# Mutations in a minibinder directed at a protein tyrosine phosphatase

A loop tyrosine, flanked by a cysteine and a proline-rich stretch, marks the site on the protein tyrosine phosphatase considered here. A 75-residue minibinder meets this site with two helices.

Target sequence: MYLSRFTSSFNRGAGYVYELDEIEPKLYLSGADEASSVETLKKYKITHILTINDYPLTPSVKEELGYINKKFICLPDMVTSDLLSYFDECYEFIREGVSRGAVLVHCQMGVSRSATIVIAYLMKKYRIKYREALDKVRARRCVYPNPGFVSQLEKYSEMGYNTMNRFAPRSRSSSYYR

Starting binder: MLTKKEKLAILLQFKYEFQRPIVLYQYYKNNPNNKEAIYFYRKIMKKGITEKKIKIYIKLVKILEKEIKKLKKIK

Backbone model:
Amino acid sequence: MYLSRFTSSFNRGAGYVYELDEIEPKLYLSGADEASSVETLKKYKITHILTINDYPLTPSVKEELGYINKKFICLPDMVTSDLLSYFDECYEFIREGVSRGAVLVHCQMGVSRSATIVIAYLMKKYRIKYREALDKVRARRCVYPNPGFVSQLEKYSEMGYNTMNRFAPRSRSSSYYR
Amino acid sequence: MLTKKEKLAILLQFKYEFQRPIVLYQYYKNNPNNKEAIYFYRKIMKKGITEKKIKIYIKLVKILEKEIKKLKKIK
């Protein structure tokens, strides 16, 4: 069998229970396959799901796990996509979810969109820059955000981890909405 | 008519689309017994991205890098 060394990993049929990558206690990162598995979500006692994808969660997850708090951002994995505008509201969703239960953040492959949101969360939580937050995530999962998202993450730290601070030098007198 | 900024975004998007499967393939090659690496490699194969296509993608990324450099030099 010329592919025999891959046979065990190739059998991802119905009812398969996935392993989720735990980035920090109660904070998980995955792709859509894992997020669509009711048995996986039950195993990890997921109470909050943050989806960044072209489509929402499947009907089976919605039907069987109606108690799960869900947030959906409809956004393609493109360098021109604006994730930065969502960083603060996703920060709050993740922070609340981690304090009350367990949070899964996912996109299609768990490599770019969802990884960007988790990186932004860590950047704000620890007041660290992109590289250090990326290294924390990469210790647990191979992620590769698109270059447009990398630029937005770097901008986020320049803005002081607050999406309201986009015009700090020009608007220091009144534009901070205080 | 596309602006310089719009041309750069398009080139960066194509470069990224070809580069991501290269990164995941290299992750597998460097970690052949790692469960996650095997999983990502199999997802690439399921999409029809063979090792032969990975070699072509590497050449395409190099071409796109040259085109991006040229475009950035234009004022």

All structures and effects on binding are computational, judged from a model's assessment of the interface rather than measured. Residues belong to the binder unless assigned to the target.

Initially, helix 1 gathers Y16, Q19, R20 and V23 around target Y144, while Q13 meets the target's D77–V79 loop. Helix 2 places E36 near target D21, F40 on target M109 and V111, and Y39 and K43 beside target D33. Each design is compared with the working design, the best so far.

## E6Q

The E6->Q design ranks far worse than the start. E6, in helix 1, has no stable target contact, so the contacts do not explain why the complex can no longer be modelled reliably.

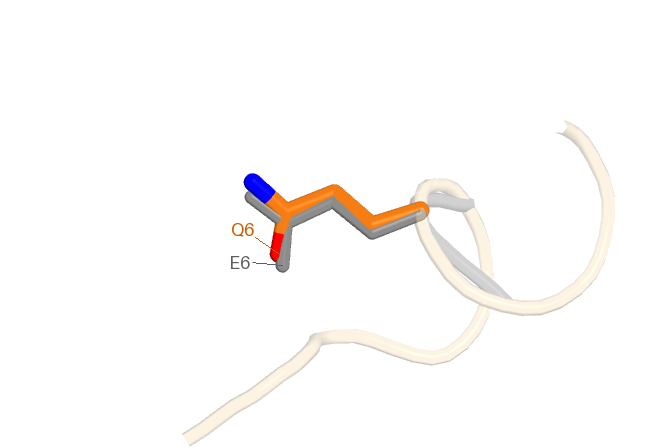
E6->Q is overlaid on the earlier pose, old side chain gray and new orange, with no target residue (blue in other close-ups) near enough to draw. Each close-up shows one of several predicted models, with close polar atoms joined by dashes; the text counts only contacts that most of the models share.

## L12K/K35P/Y39K

L12->K/K35->P/Y39->K gives a much poorer predicted binder, with no dependable placement. Previously, Y39 hydrogen-bonds to target D33, while L12 and K35 only graze the target. Proline may disrupt helix 2, but its effect is not isolated.

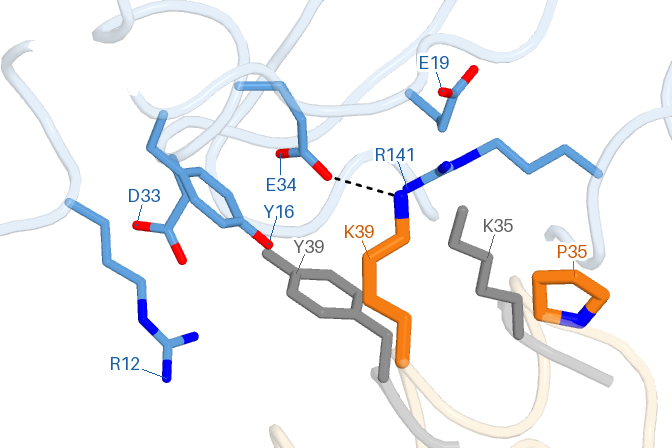
Y39->K and K35->P are shown with target R12, Y16, E19, D33, E34 and R141.

## E6Q/R20L/K46A

E6->Q/R20->L/K46->A is predicted to be highly advantageous and becomes the working design. Position 20 gives up its salt bridge to target D77, keeps target Y144 and adds packing against target V111, while Q19 loses its hydrogen bond to target Y144. Positions 6 and 46 make no lasting contact before or after. Leucine plausibly suits this nonpolar patch, although no mutation can be credited separately.

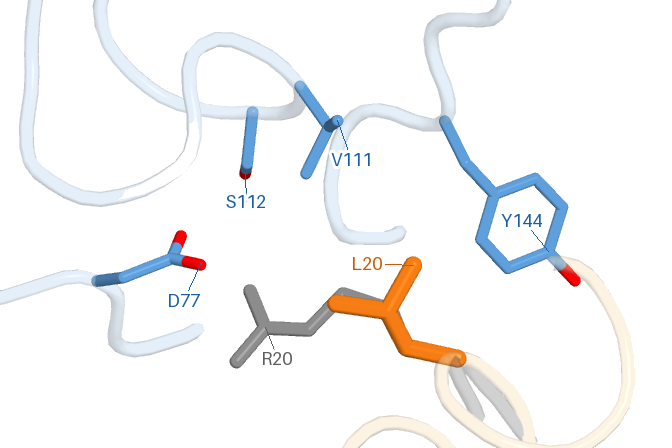
R20->L is shown with target D77, V111, S112 and Y144.

## Y27V

With Y27->V, the design ranks worse. The helix 1 tyrosine rests on target C142, which the shorter valine scarcely reaches, and Y39 switches its hydrogen bond from target D33 to E34. Lost packing may be part of the cost.

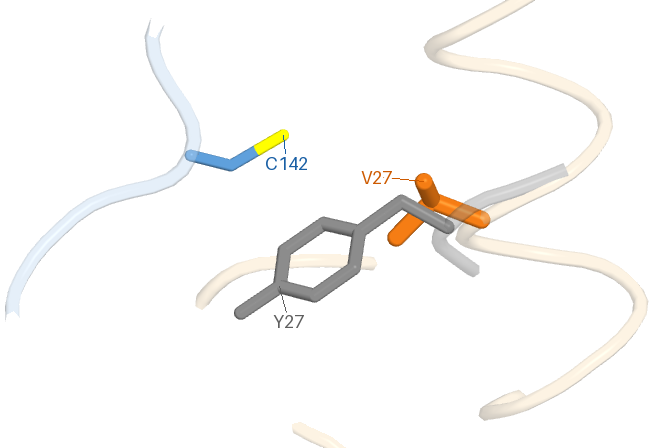
Y27->V is shown beside target C142.

## A9K/L24I/R42K

A9->K/L24->I/R42->K is predicted to be strongly deleterious. K9 packs against target T80, which alanine only brushes, K42 gains target S8, and I24 loses a faint contact with target C142. Nearby, F40 moves from target M109 to R141. These changes offer no clear explanation for so large a decline.

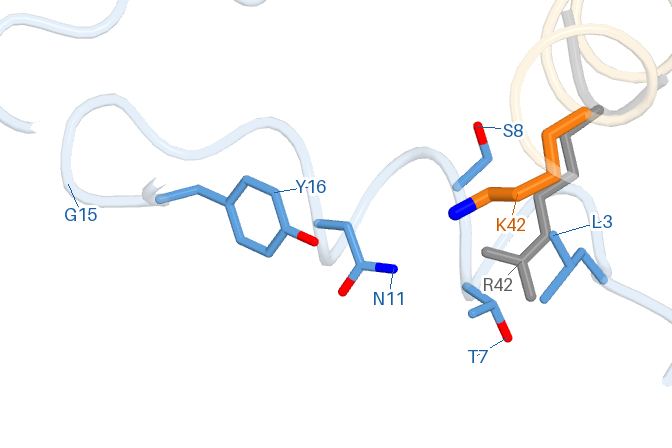
R42->K is shown with target L3, T7, S8, N11, G15 and Y16.

## L12Q/Q13M/V23L

The L12->Q/Q13->M/V23->L design ranks far worse, and its position on the target is uncertain. In the working design, L12 covers target P147, V23 meets target Y144, and Q13 hydrogen-bonds to the backbone of target V79. Methionine lacks the amide for that bond, though any of these helix 1 mutations could contribute.

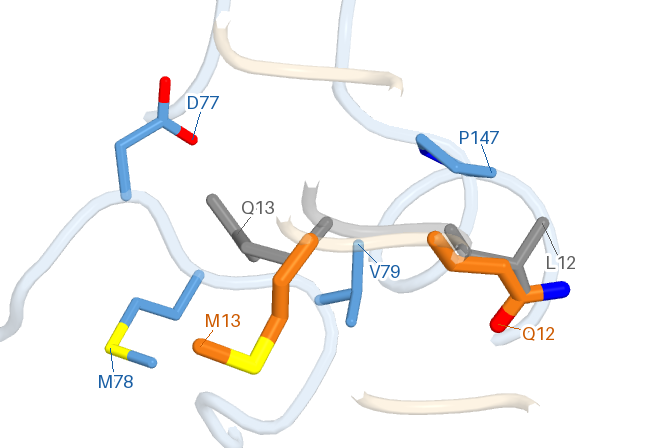
Q13->M and L12->Q are overlaid on the earlier pose with target D77, M78, V79 and P147.

## Y27F

Y27->F yields a poorer predicted binder. The ring still lies on target C142, and Y39 again switches to target E34. Since both valine and phenylalanine fall short, packing alone seems insufficient, but no contact explains the preference for tyrosine.

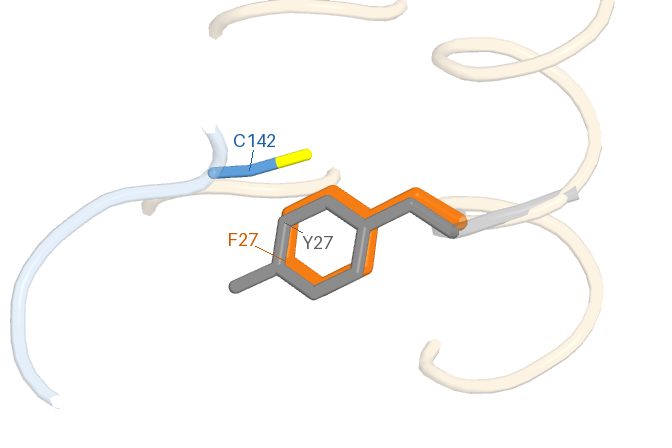
Y27->F is shown beside target C142.

## L20M

L20->M is predicted to be damaging. Both side chains pack against target V111 and Y144, so the contacts do not distinguish them. Branched leucine may fit more snugly than flexible methionine.

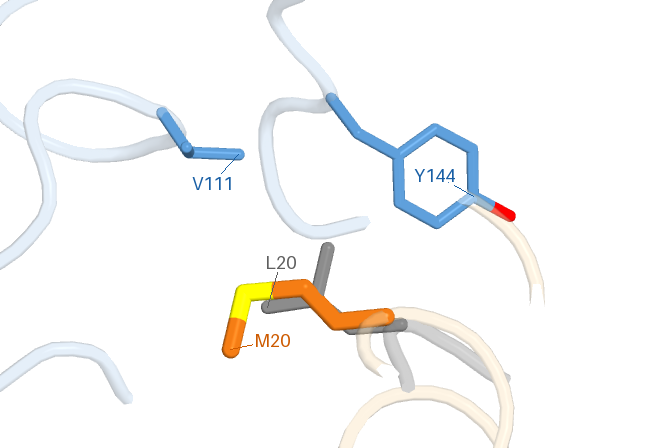
L20->M is shown with target V111 and Y144.

## Y16R

The Y16->R mutation ranks far worse and leaves no reliable pose. Y16 lies along target Y144–P147, hydrogen-bonding to target S112 and the backbone of target Y144. Arginine probably cannot reproduce this pairing of a flat ring and a well-placed hydroxyl.

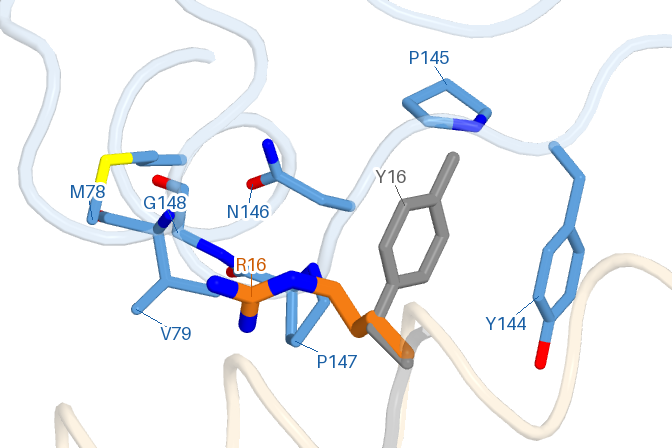
Y16->R is overlaid on the earlier pose with target M78, V79 and Y144–G148.

## Y16E/F40V/K43D

Together, Y16->E/F40->V/K43->D are predicted to be severely damaging, and no convincing complex emerges. The mutations remove the Y16 ring, shrink the side chain covering target M109 and V111, and reverse the charge that pairs with target D33. Each is a plausible liability.

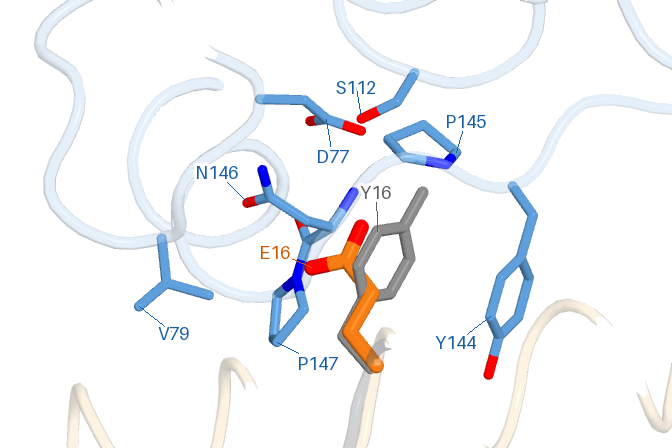
Y16->E is overlaid on the earlier pose with target D77, V79, S112 and Y144–P147.

## Y39E

Y39->E makes a much poorer predicted binder. Glutamate gains a salt bridge to target R12 but brings negative charge near target D33, the tyrosine's hydrogen-bond partner. The binder shifts, Y16 leaves target P145, and E36 loses its bond to the backbone of target C142. Repulsion may drive this rearrangement.

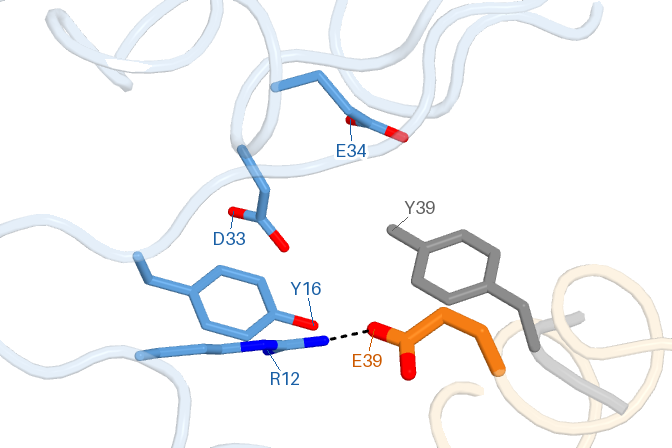
Y39->E is shown with target R12, Y16, D33 and E34.

## L12M/Y39W/R42E

L12->M/Y39->W/R42->E ranks worse. M12 retains target P147, and the previously unengaged position 42 forms a salt bridge with target R12. W39 spreads over target F10, R12, Y18 and D33 but lacks the tyrosine's hydrogen bond, a loss that the added contacts may not offset.

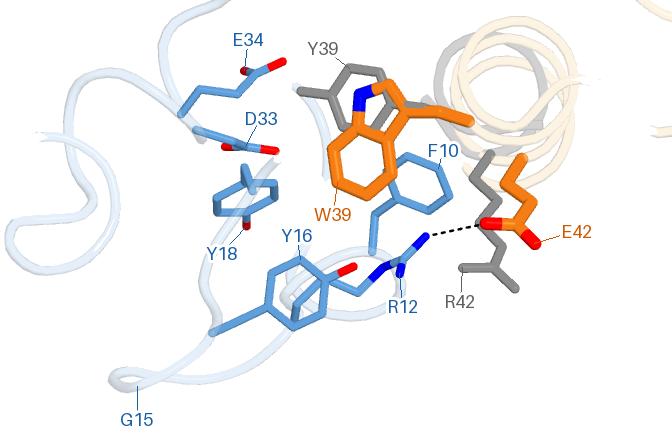
Y39->W and R42->E are shown with target F10, R12, G15, Y16, Y18, D33 and E34.

## E36Q

E36->Q is predicted to be beneficial and joins the working design. Glutamate sits near the like charge of target D21, whereas glutamine hydrogen-bonds to it and to the backbone of target R140. Contacts with target R141 and C142 persist. Replacing an acid with a neutral donor probably relieves repulsion. Y39 moves to target E34 here too, so that switch is not necessarily harmful.

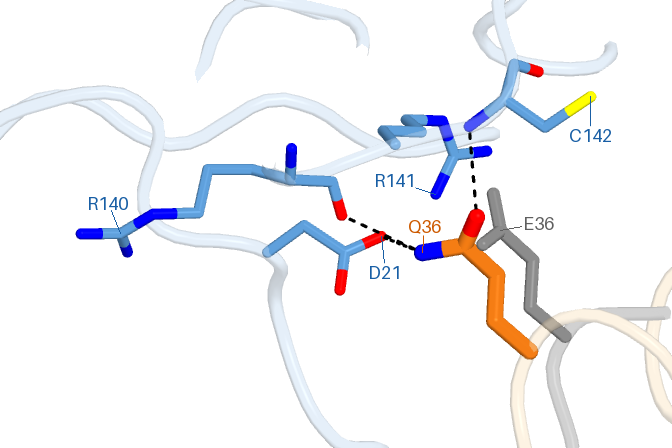
E36->Q is shown with target D21, R140, R141 and C142.

## Q13W/Y16H/R42Q

The Q13->W/Y16->H/R42->Q design ranks far worse. W13 keeps target D77 and M78 but loses target V79. H16 still follows target Y144–P147 but no longer bonds to target S112, perhaps because it is shorter. These losses may outweigh the change at Q42, which removes a like charge near target R12 and touches target F10.

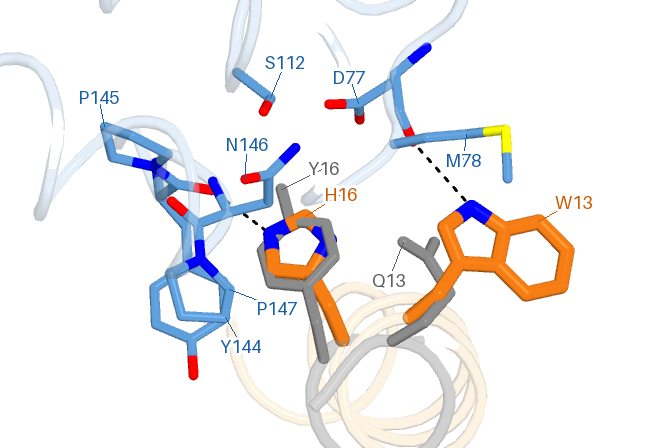
Y16->H and Q13->W are shown with target D77, M78, S112 and Y144–P147.

## V23F

V23->F is predicted to be neutral and is not carried forward. Phenylalanine keeps target Y144 and reaches target C142, while Q19 regains its hydrogen bond to target Y144. The position apparently accommodates a ring without profiting from it.

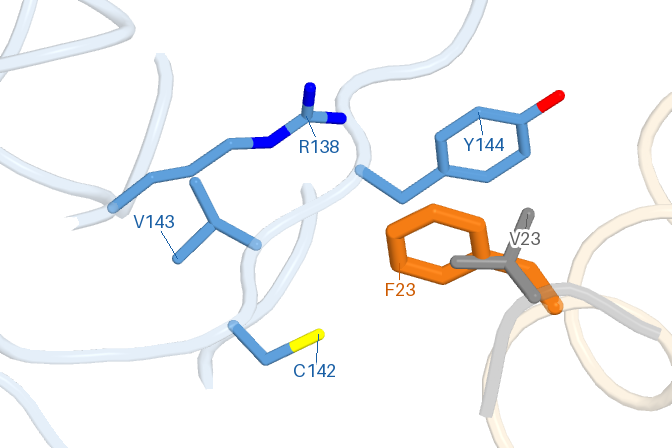
V23->F is shown with target R138, C142, V143 and Y144.

## Y16I/R42F/K43G

Y16->I/R42->F/K43->G is predicted to be strongly deleterious, with no trustworthy pose. Although the like charge near target R12 disappears, isoleucine cannot supply the hydrogen bonds of Y16. Glycine also forfeits the salt bridge to target D33 and may loosen helix 2.

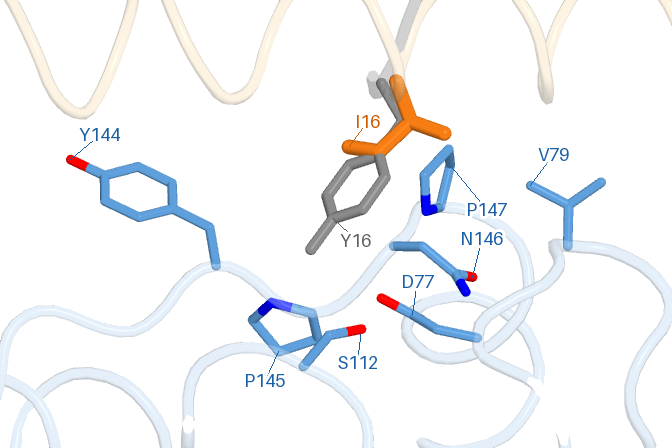
Y16->I is shown with target D77, V79, S112 and Y144–P147.

## Y27F/Q36K/F40Y

Y27->F/Q36->K/F40->Y produces a poorer predicted binder. K36 forms a salt bridge with target D21 but approaches the positive target R141 and loses the backbone bonds to target R140 and C142. Y40 trades packing on target V111 for hydrogen bonds to target M109 and R141. F27, still on target C142, already ranks worse alone, leaving the other mutations' effects unclear.

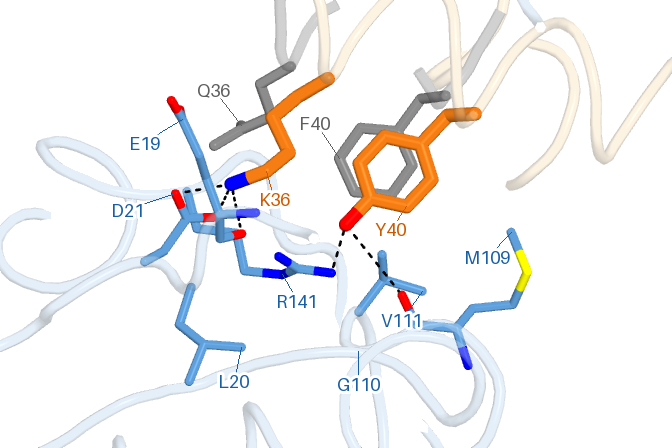
Q36->K and F40->Y are shown with target E19–D21, M109–V111 and R141.

## Q13L

Q13->L ranks worse. Leucine preserves packing against target M78 and V79 but cannot hydrogen-bond to the backbone of target D77 and V79, suggesting that this loop favors a polar partner.

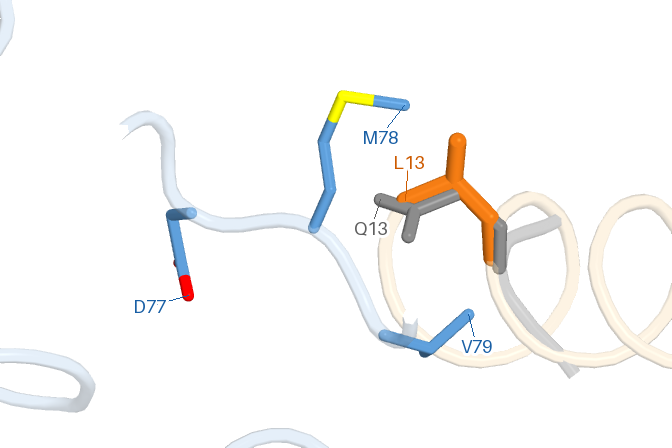
Q13->L is shown with target D77, M78 and V79.

## Final design and target preferences

The best design carries E6->Q/R20->L/E36->Q/K46->A and ranks far better than the start, with a confidently predicted interface.

Final binder: MLTKKQKLAILLQFKYEFQLPIVLYQYYKNNPNNKQAIYFYRKIMAKGITEKKIKIYIKLVKILEKEIKKLKKIK

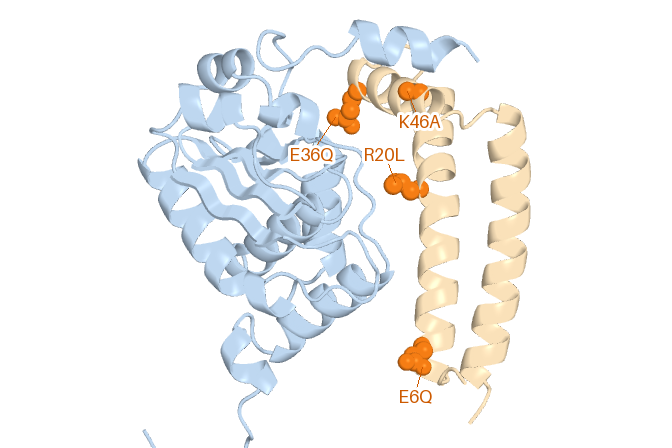
The final complex is shown with the target pale blue, the binder pale orange and the mutated side chains as orange spheres.

On helix 1, the predictions favor tyrosine at 16, lying along target Y144–P147 and reaching target S112, and glutamine at 13, bonding to the target's D77–V79 backbone. Leucine is preferred to methionine at 20, against target V111 and Y144. Position 23 accepts valine or phenylalanine, whereas 27 favors tyrosine over both.

On helix 2, they favor a neutral amide at 36, between target D21 and R141, and tyrosine at 39, beside target D33 and E34. The best design also keeps F40 against target V111 and K43 paired with target D33, although neither is tested alone. The predictions argue against replacing Y16, removing the amide at 13, or placing acids beside target D21 or D33, and extra contacts alone do not ensure a better predicted binder.